How do you grip a surface where greasy patches sit right beside charged side chains? That is the problem posed by this site on a nuclear transport factor 2 family protein from Fodinicola feengrottensis. Covering its leucine, alanine and phenylalanine means also accommodating nearby glutamates and a lysine, which are costly to strip of water.

Target sequence: MTDTTVITRMLFAIDALDWATVRKCLADQVELDYTSLFGGEPQTIAADTLLEQWSGLLPGFDATQHLTGPVVETADDRIETHVRAVHVLGDEVWGVHGHYVADLRDDRICALTLRLFYQDGNRDLPAAALERAKNLATTLNQPKRRRACLLIPGG

The starting design, an 89-residue minibinder: LDFMNMTAKELANLSDEDFKKAMKVILKAYREYLKEKEEIKKAGGDDDIFAGLSEAAINAFYNYQLLFFAYIERYGPEGDYSSFPLLQQ

Predicted complex (target, then binder):
């Protein structure tokens, strides 16, 4: 029986910024095809490199949420699902709406294809999030999720 | 020009000559980041993406990602990505 939950577990972990759990969902090398979103050619990438890229960018958003439909096995070791991914930064959002196809090896994702249906919101938001994450990483350790000044009475 | 302190928009709006220079500078700095990262892995580094990295290596990591978004804006999906190593080791 193919593990149809691996992609939803990975996406939940991505939204939680739980990179240890994300790594367990991936084979050591991943054939990544996001060409429908970014252009170019499909790439083979080390899982550790993919995690470095995701963990550098995604904390630059205030939140992300990857919602899927039911995950279906469409062939041996192949699963597919719809996805709606929202990314939030301040008062702006960037939405990516599409279809995932994932191939599995030993119940880990070894190929991941995004088939983009459409985007909405501010398409410059990923670059803005990356710039915000760069500023945070190269300055002081400023917690993005803390509300200390908002939680202090009389503040 | 200080290519290591530009936004993705500023990079995307460079002249063809300056964009080629920016790619050379940013990709060279990224290779130094990869070298530092590999040395940390050999020393048994932890899972924190930036643990042990110099500030220059952190900047190089981010400028490489900004270059990727600038490249997409400049050339779109029909651009020649064969020489663009953003998602490769």
């Amino acid at each position: 029986m193919t593990d149809t939950t691996v992609i939803t577990r990975m996406l939940f972990a991505i939204d939680a910024l739980d990179w240890a759990t994300v790594r367990k969902c991936l084979a050591d090398q991943v054939e990544l095809d996001y060409t429908s979103l970014f252009g170019g050619e499909p790439q083979t990438i080390a899982a550790d490199t993919l995690l470095e890229q995701w963990s550098g960018l995604l904390p630059g958003f205030d939140a992300t949420q990857h919602l899927t439909g039911p995950v279906v096995e469409t062939a041996d070791d192949r699963i597919e699902t719809h996805v709606r991914a929202v990314h939030v930064l301040g008062d702006e959002v960037w939405g990516v709406h599409g279809h995932y196809v994932a191939d599995l090896r030993d119940d880990r994702i070894c190929a991941l294809t995004l088939r983009l249906f459409y985007q909405d919101g501010n398409r410059d938001l990923p670059a803005a999030a990356l710039e915000r994450a760069k500023n945070l990483a190269t300055t002081l350790n400023q917690p993005k999720r803390r509300r200390a000044c908002l939680l202090i009475p009389g503040g | 020009l200080d290519f290591m302190n530009m936004t993705a928009k500023e990079l995307a709006n460079l002249s063809d000559e300056d964009f080629k220079k920016a790619m050379k500078v940013i990709l060279k700095a990224y290779r130094e980041y990869l070298k530092e990262k590999e040395e940390i892995k050999k020393a048994g580094g932890d899972d924190d993406i930036f643990a042990g990295l110099s500030e220059a290596a952190i900047n190089a990591f981010y400028n490489y990602q900004l270059l990727f978004f600038a490249y997409i804006e400049r050339y779109g999906p029909e651009g020649d990505y064969s020489s663009f190593p953003l998602l490769q080791q």

The binder lays its third helix across target Phe38, Gly56 and the helical stretch from Pro126 to Thr138. Each round edits the parent, meaning the best binder so far. All structures and changes in binding here are computed predictions, with no laboratory measurement behind them.

## Round 1: Lys9 and Tyr62

K9R and Y62H together give a large predicted loss. In helix 1, Arg9 keeps the salt bridge to target Asp124. In helix 3, His62 gives up tyrosine's hydrogen bond to the target's Gly56 backbone and its packing against Gly56 and Leu130. The shorter ring probably cannot span this patch.

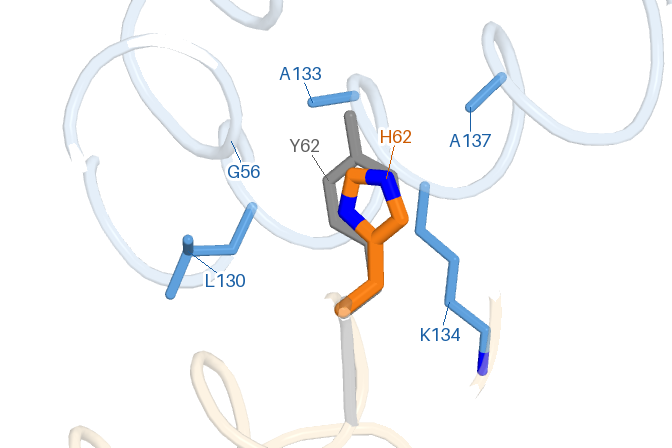
Y62H, with the old side chain gray, the new one orange, and target residues including Gly56, Leu130 and Lys134 blue. Here and below, any dashes link polar atoms that lie close in one sampled model; a bond that most other predictions lack is treated as absent in the text.

## Round 2: Lys41 and Phe69

With K41E and F69E, predicted binding is much weaker. Glu41, in helix 2, brings a negative charge near target Glu52. Glu69, in helix 3, loses the ring's contacts with target Phe38 and Pro126. Repulsion and lost hydrophobic packing may both contribute.

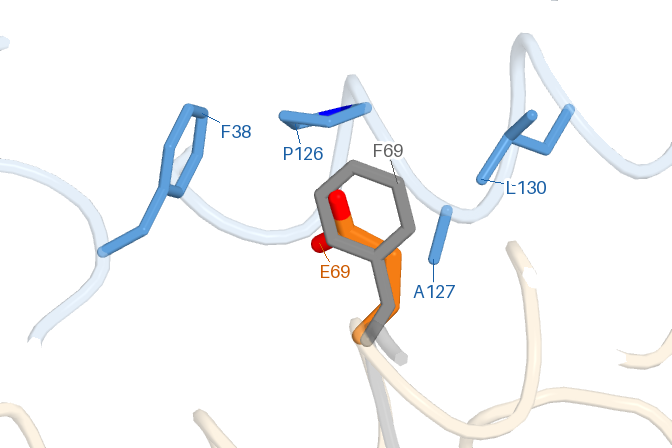
F69E beside target Phe38, Pro126, Ala127 and Leu130.

## Round 3: Phe50 and Phe61

F50I with F61H is predicted to be very harmful. In the parent, loop residue Phe50 rests on target Ala137, while Phe61 of helix 3 covers target Glu52 and Gly56. The variant cannot be placed reliably, so its contacts are unknown.

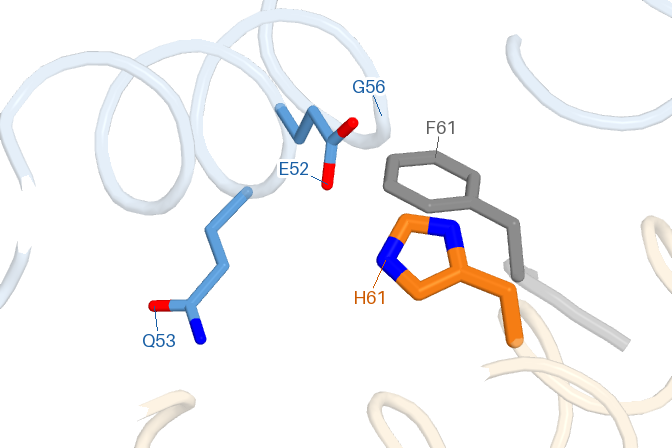
F61H with target Glu52, Gln53 and Gly56.

## Round 4: Lys37, Ile72 and Gln89

The modelled interaction gets weaker with K37Y, I72H and Q89K. Tyr37 adds a hydrogen bond to target Glu52, His72 still meets target Phe38, and terminal Lys89 loses a faint contact with target Thr49. Polar histidine may suit that ring less than isoleucine, but the contacts give no clear cause.

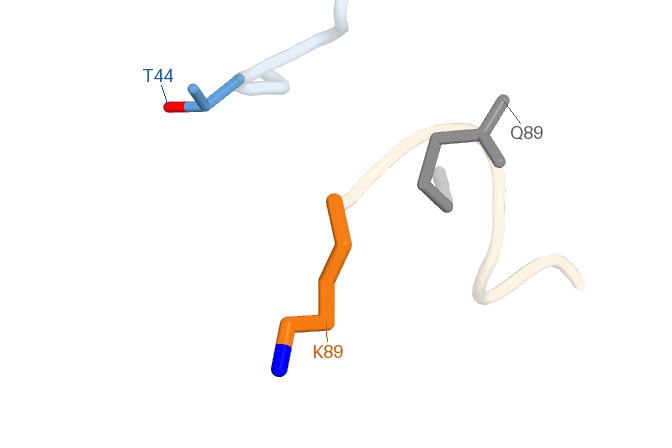
Q89K and target Thr44, with the old binder laid onto the new pose.

## Round 5: Tyr62 and Leu86

Y62D and L86D bring a large predicted loss, leaving no dependable pose. Leu86, in the tail, only grazes target Gln53 in the parent. The likelier culprit is swapping the well-packed Tyr62 for a short, charged side chain.

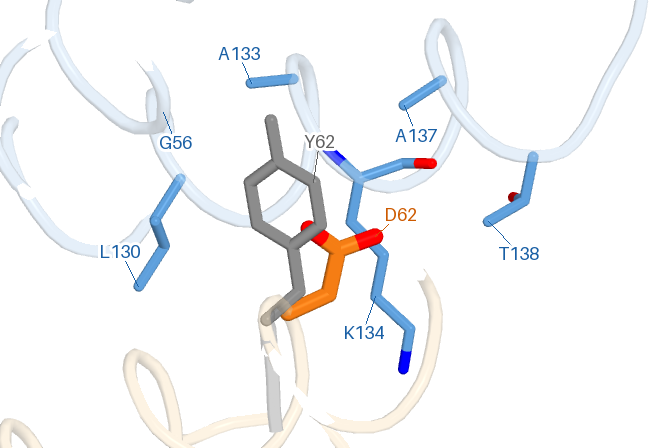
Y62D laid onto the parent's pose, near target Gly56, Leu130 and Lys134.

## Round 6: Glu55 and Asn59

E55R and N59I produce a predicted gain and are carried forward. These helix 3 positions previously just skimmed the target. Both now pack against target Thr138, and Arg55 hydrogen-bonds to its backbone. Threonine's methyl group is a plausible partner for isoleucine, though the edits' effects are not separated here.

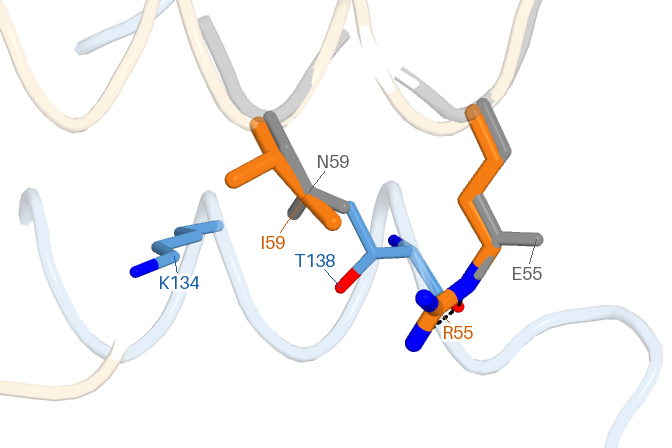
E55R and N59I with target Lys134 and Thr138.

## Round 7: Met4 and Ile59

M4D plus I59S is predicted to be strongly deleterious. Asp4, in the opening loop, gains a salt bridge to target Lys134, but little Ser59 scarcely reaches target Thr138, and binder Lys37 stops packing against target Glu52. The new charge pair apparently cannot repay the lost packing.

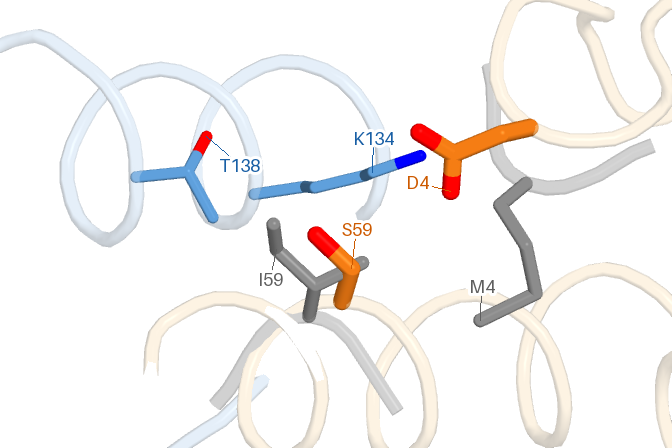
M4D and I59S with target Lys134 and Thr138.

## Round 8: Gln65 and Phe69

Predicted binding is weaker after Q65K and F69L, both in helix 3. Lys65 keeps target Leu130 and adds Gln53. Leu69 lies against target Pro126, Ala127 and Leu130 but, like glutamate earlier, misses Phe38. This suggests that reach matters here as well as greasiness.

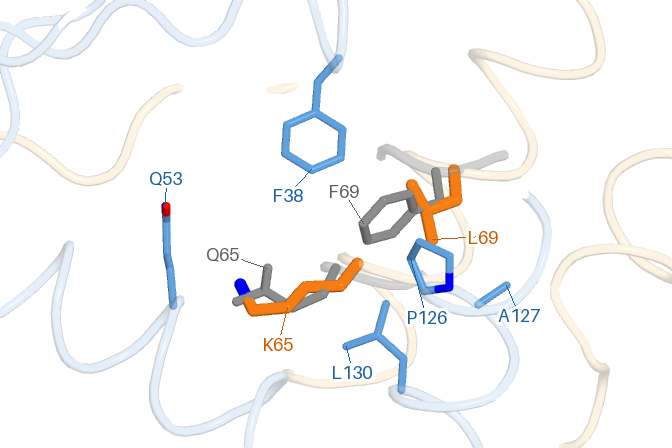
F69L and Q65K among target Phe38, Gln53, Pro126 and Leu130.

## Round 9: Asn63 and Gln88

N63Q and Q88F are predicted to be helpful, and both join the parent. Gln63 preserves helix 3's hydrogen bond to target Lys134. Tail position 88, formerly without a steady partner, now packs against target Gln53 and bonds to it through the binder backbone, perhaps anchoring a loose end. Binder Leu66 also picks up target Ala127.

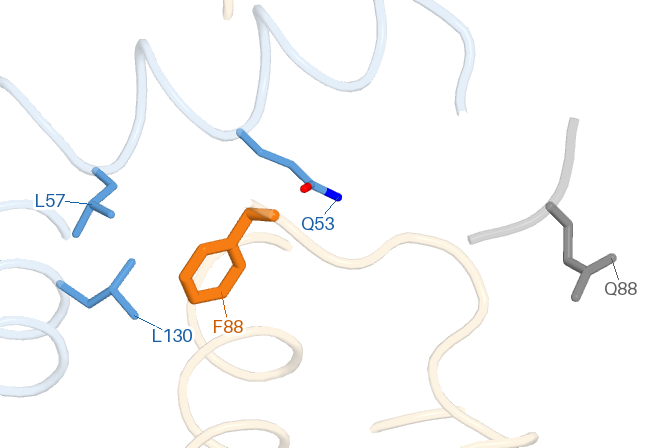
Q88F with target Gln53, Leu57 and Leu130, the old binder laid onto the new pose.

## Round 10: Arg55 and Pro77

R55E with P77K is predicted to be neutral, so the parent stays. Glu55 surrenders arginine's hold on target Thr138, while loop residue Lys77 gains a hydrogen bond to the target's Ser36 backbone and packs against Gly39. The effects may cancel.

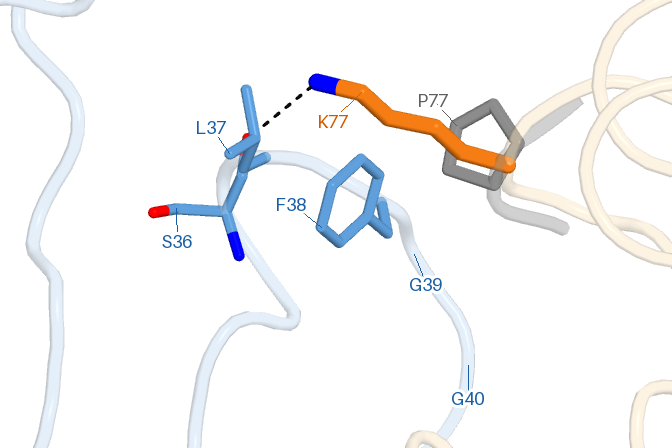
P77K beside target Ser36 through Gly40.

## Round 11: Lys41, Ile58 and Tyr62

Combining K41T, I58N and Y62H makes the modelled interaction far weaker, and the pose becomes uncertain. Lys41 hardly engages the target in the parent, so suspicion falls on disturbing Ile58, which sits against target Thr138, and Tyr62.

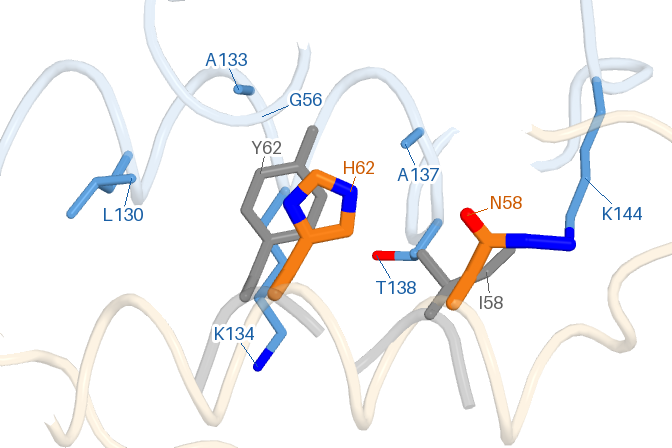
Y62H and I58N with target residues including Gly56, Leu130 and Thr138.

## Round 12: Met4 and Ile59

A predicted loss follows M4K and I59L. Leu59 touches target Lys134, as isoleucine does in this parent. Lys4 loses the backbone hydrogen bond to that lysine, possibly through charge repulsion, and binder Phe88 stops packing against target Gln53.

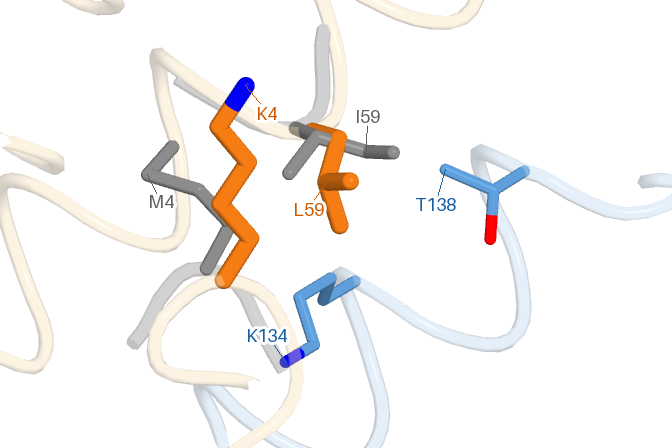
I59L and M4K beside target Lys134 and Thr138.

## Round 13: Ile72 and Tyr81

I72L and Y81R leave predicted binding about the same, and the parent is retained. Leu72 replaces isoleucine against target Phe38, a conservative swap. Loop residue Arg81 stays on target Gly40 and adds a hydrogen bond to the Phe38 backbone, with no evident net benefit.

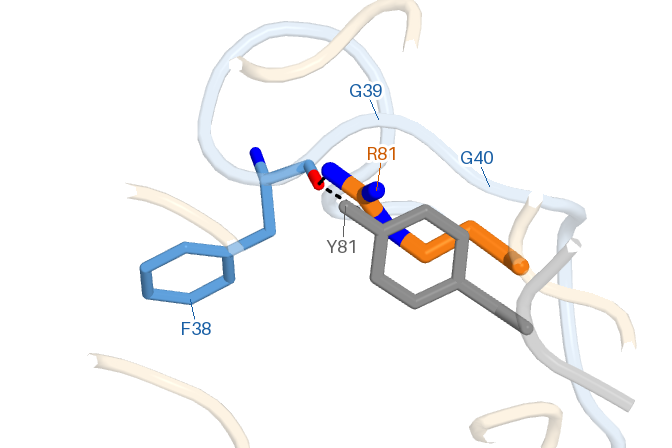
Y81R with target Phe38, Gly39 and Gly40.

## Round 14: Ile72, Pro77 and Leu86

With I72L, P77K and L86G, the modelled interaction gets stronger, and all three are kept. Leu72 holds target Phe38, while Lys77 bonds to the target's Ser36 backbone and lies along Leu37 and Gly39. The Gly86 backbone now hydrogen-bonds to target Gln43 and Gln53, and binder Phe88 reaches target Phe38. Glycine's flexibility may let the tail settle, although no variant tests it alone.

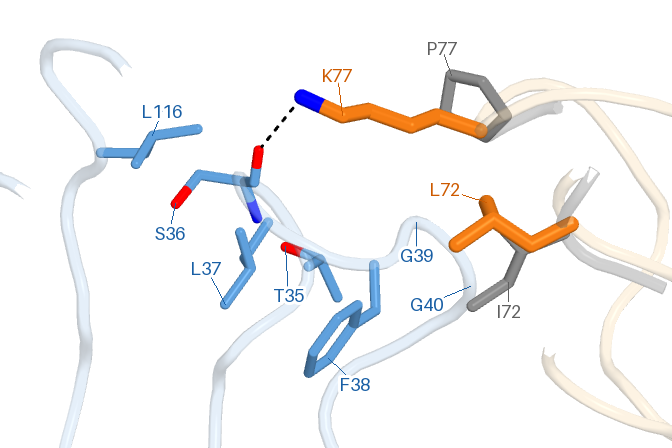
P77K and I72L near target Ser36, Leu37, Phe38 and Gly39.

## Round 15: Tyr62 and Gln89

Y62H paired with Q89M is predicted to be very harmful. Met89, like the glutamine before it, only brushes the target. His62 loses target Gly56 and Leu130, just as in round 1, again pointing to tyrosine's length and hydroxyl.

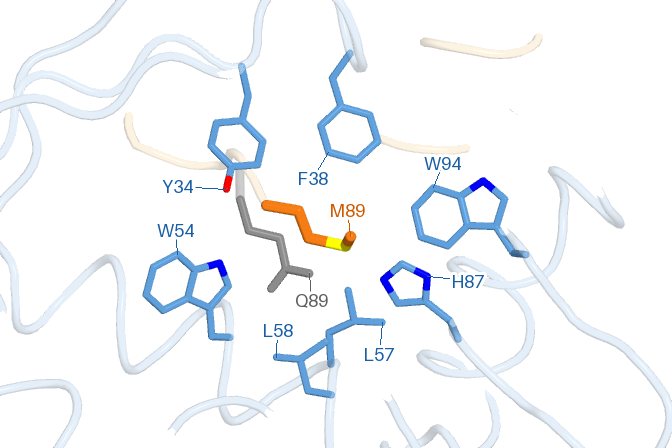
Q89M with target residues including Tyr34, Phe38 and Trp54.

## Round 16: Thr7, Lys37 and Gln89

T7Y, K37R and Q89M add up to a large predicted loss. Loop residue Tyr7 loses threonine's contact with target Glu131, and Arg37 keeps the salt bridge to target Glu52 without lysine's packing. Met89 gains target Phe38, but this seemingly cannot offset the poorer fit of the bulkier side chains.

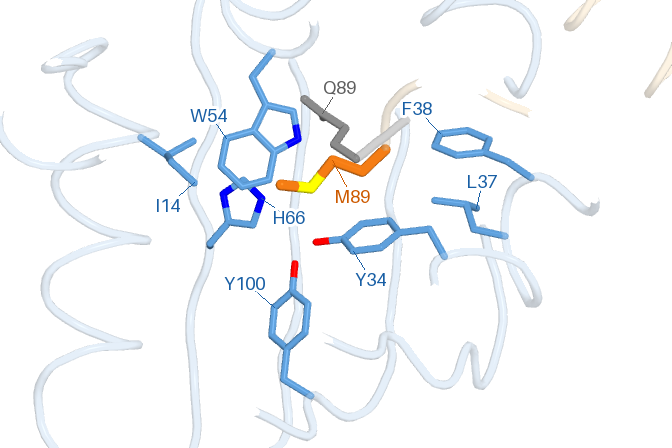
Q89M amid target Tyr34, Leu37, Phe38 and Trp54.

## Round 17: Ala8, Arg55 and Tyr81

Predicted binding is far weaker with A8H, R55Y and Y81R, and no trustworthy pose emerges to explain why. Arg81 was tolerated in round 13, which points to the new rings. Histidine might crowd the spot where the Ala8 backbone bonds to target Glu131.

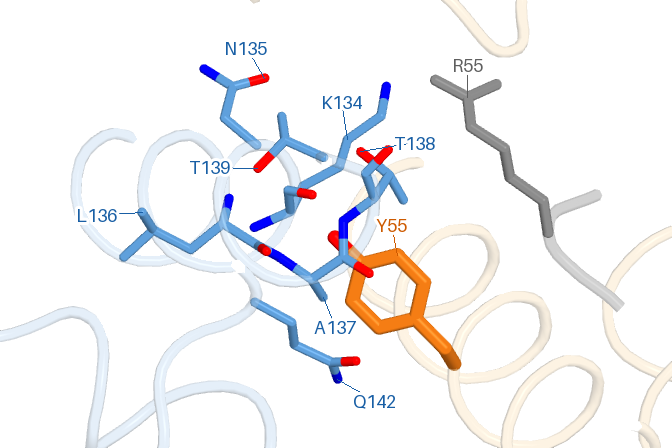
R55Y laid onto the parent's pose, near target Lys134, Thr138 and Gln142.

## Round 18: Phe50 and Tyr62

F50S and Y62D are predicted to be severely deleterious, and the binder's placement is unresolved. Small polar groups replace rings that covered target Ala137 and the patch around Gly56 and Leu130, probably removing too much hydrophobic surface.

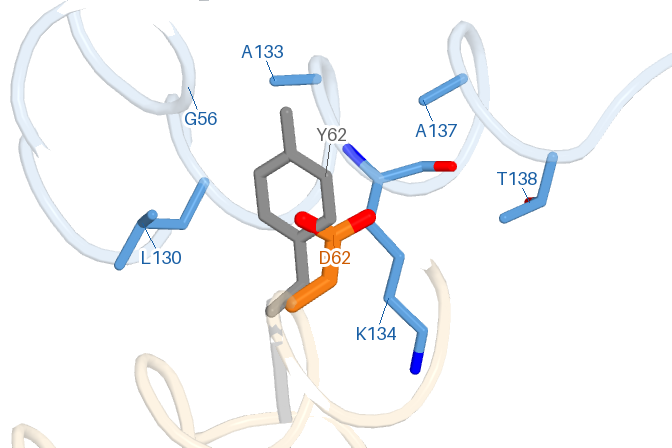
Y62D laid onto the parent's pose, with target Gly56, Leu130 and Ala137.

## What this target wants

The best design comes from round 14, with much stronger predicted binding than the start and a confidently modelled interface. It carries E55R, N59I, N63Q, I72L, P77K, L86G and Q88F.

Final sequence: LDFMNMTAKELANLSDEDFKKAMKVILKAYREYLKEKEEIKKAGGDDDIFAGLSRAAIIAFYQYQLLFFAYLERYGKEGDYSSFPGLFQ

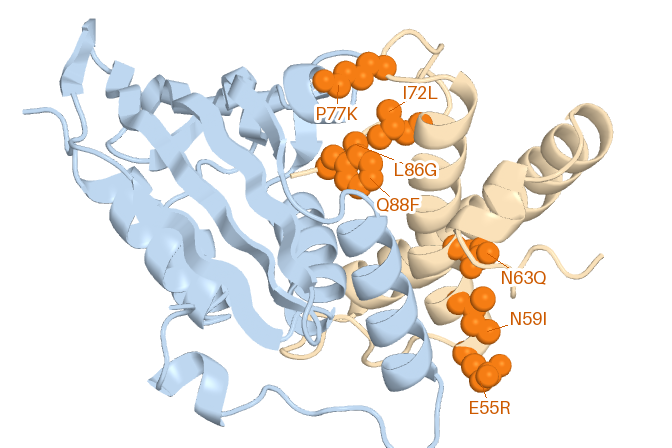
The final complex, with the target pale blue, the binder pale orange and side chains that differ from the start as orange spheres.

Because the edits come in groups, lessons about single positions are inferences. Above all, the predictions favor large aromatics on binder helix 3: Tyr62 to span target Gly56 and Leu130, and Phe69 to bridge target Phe38 and Pro126. Phe50, Ile58 and Phe61 also look worth keeping. Around this core, they favor isoleucine at 59 against target Lys134 and Thr138, an amide at 63 to bond with that lysine, and leucine or isoleucine at 72 against target Phe38.

At the binder's edges, the predictions favor Lys77 reaching the target backbone, a flexible Gly86 and an aromatic Phe88, with compact residues at 7 and 8 beside target Glu131. They argue against shrinking the core rings, making hydrophobic contacts polar, or placing like charges beside target Glu52 or Lys134. An added salt bridge is not expected to make up for lost packing.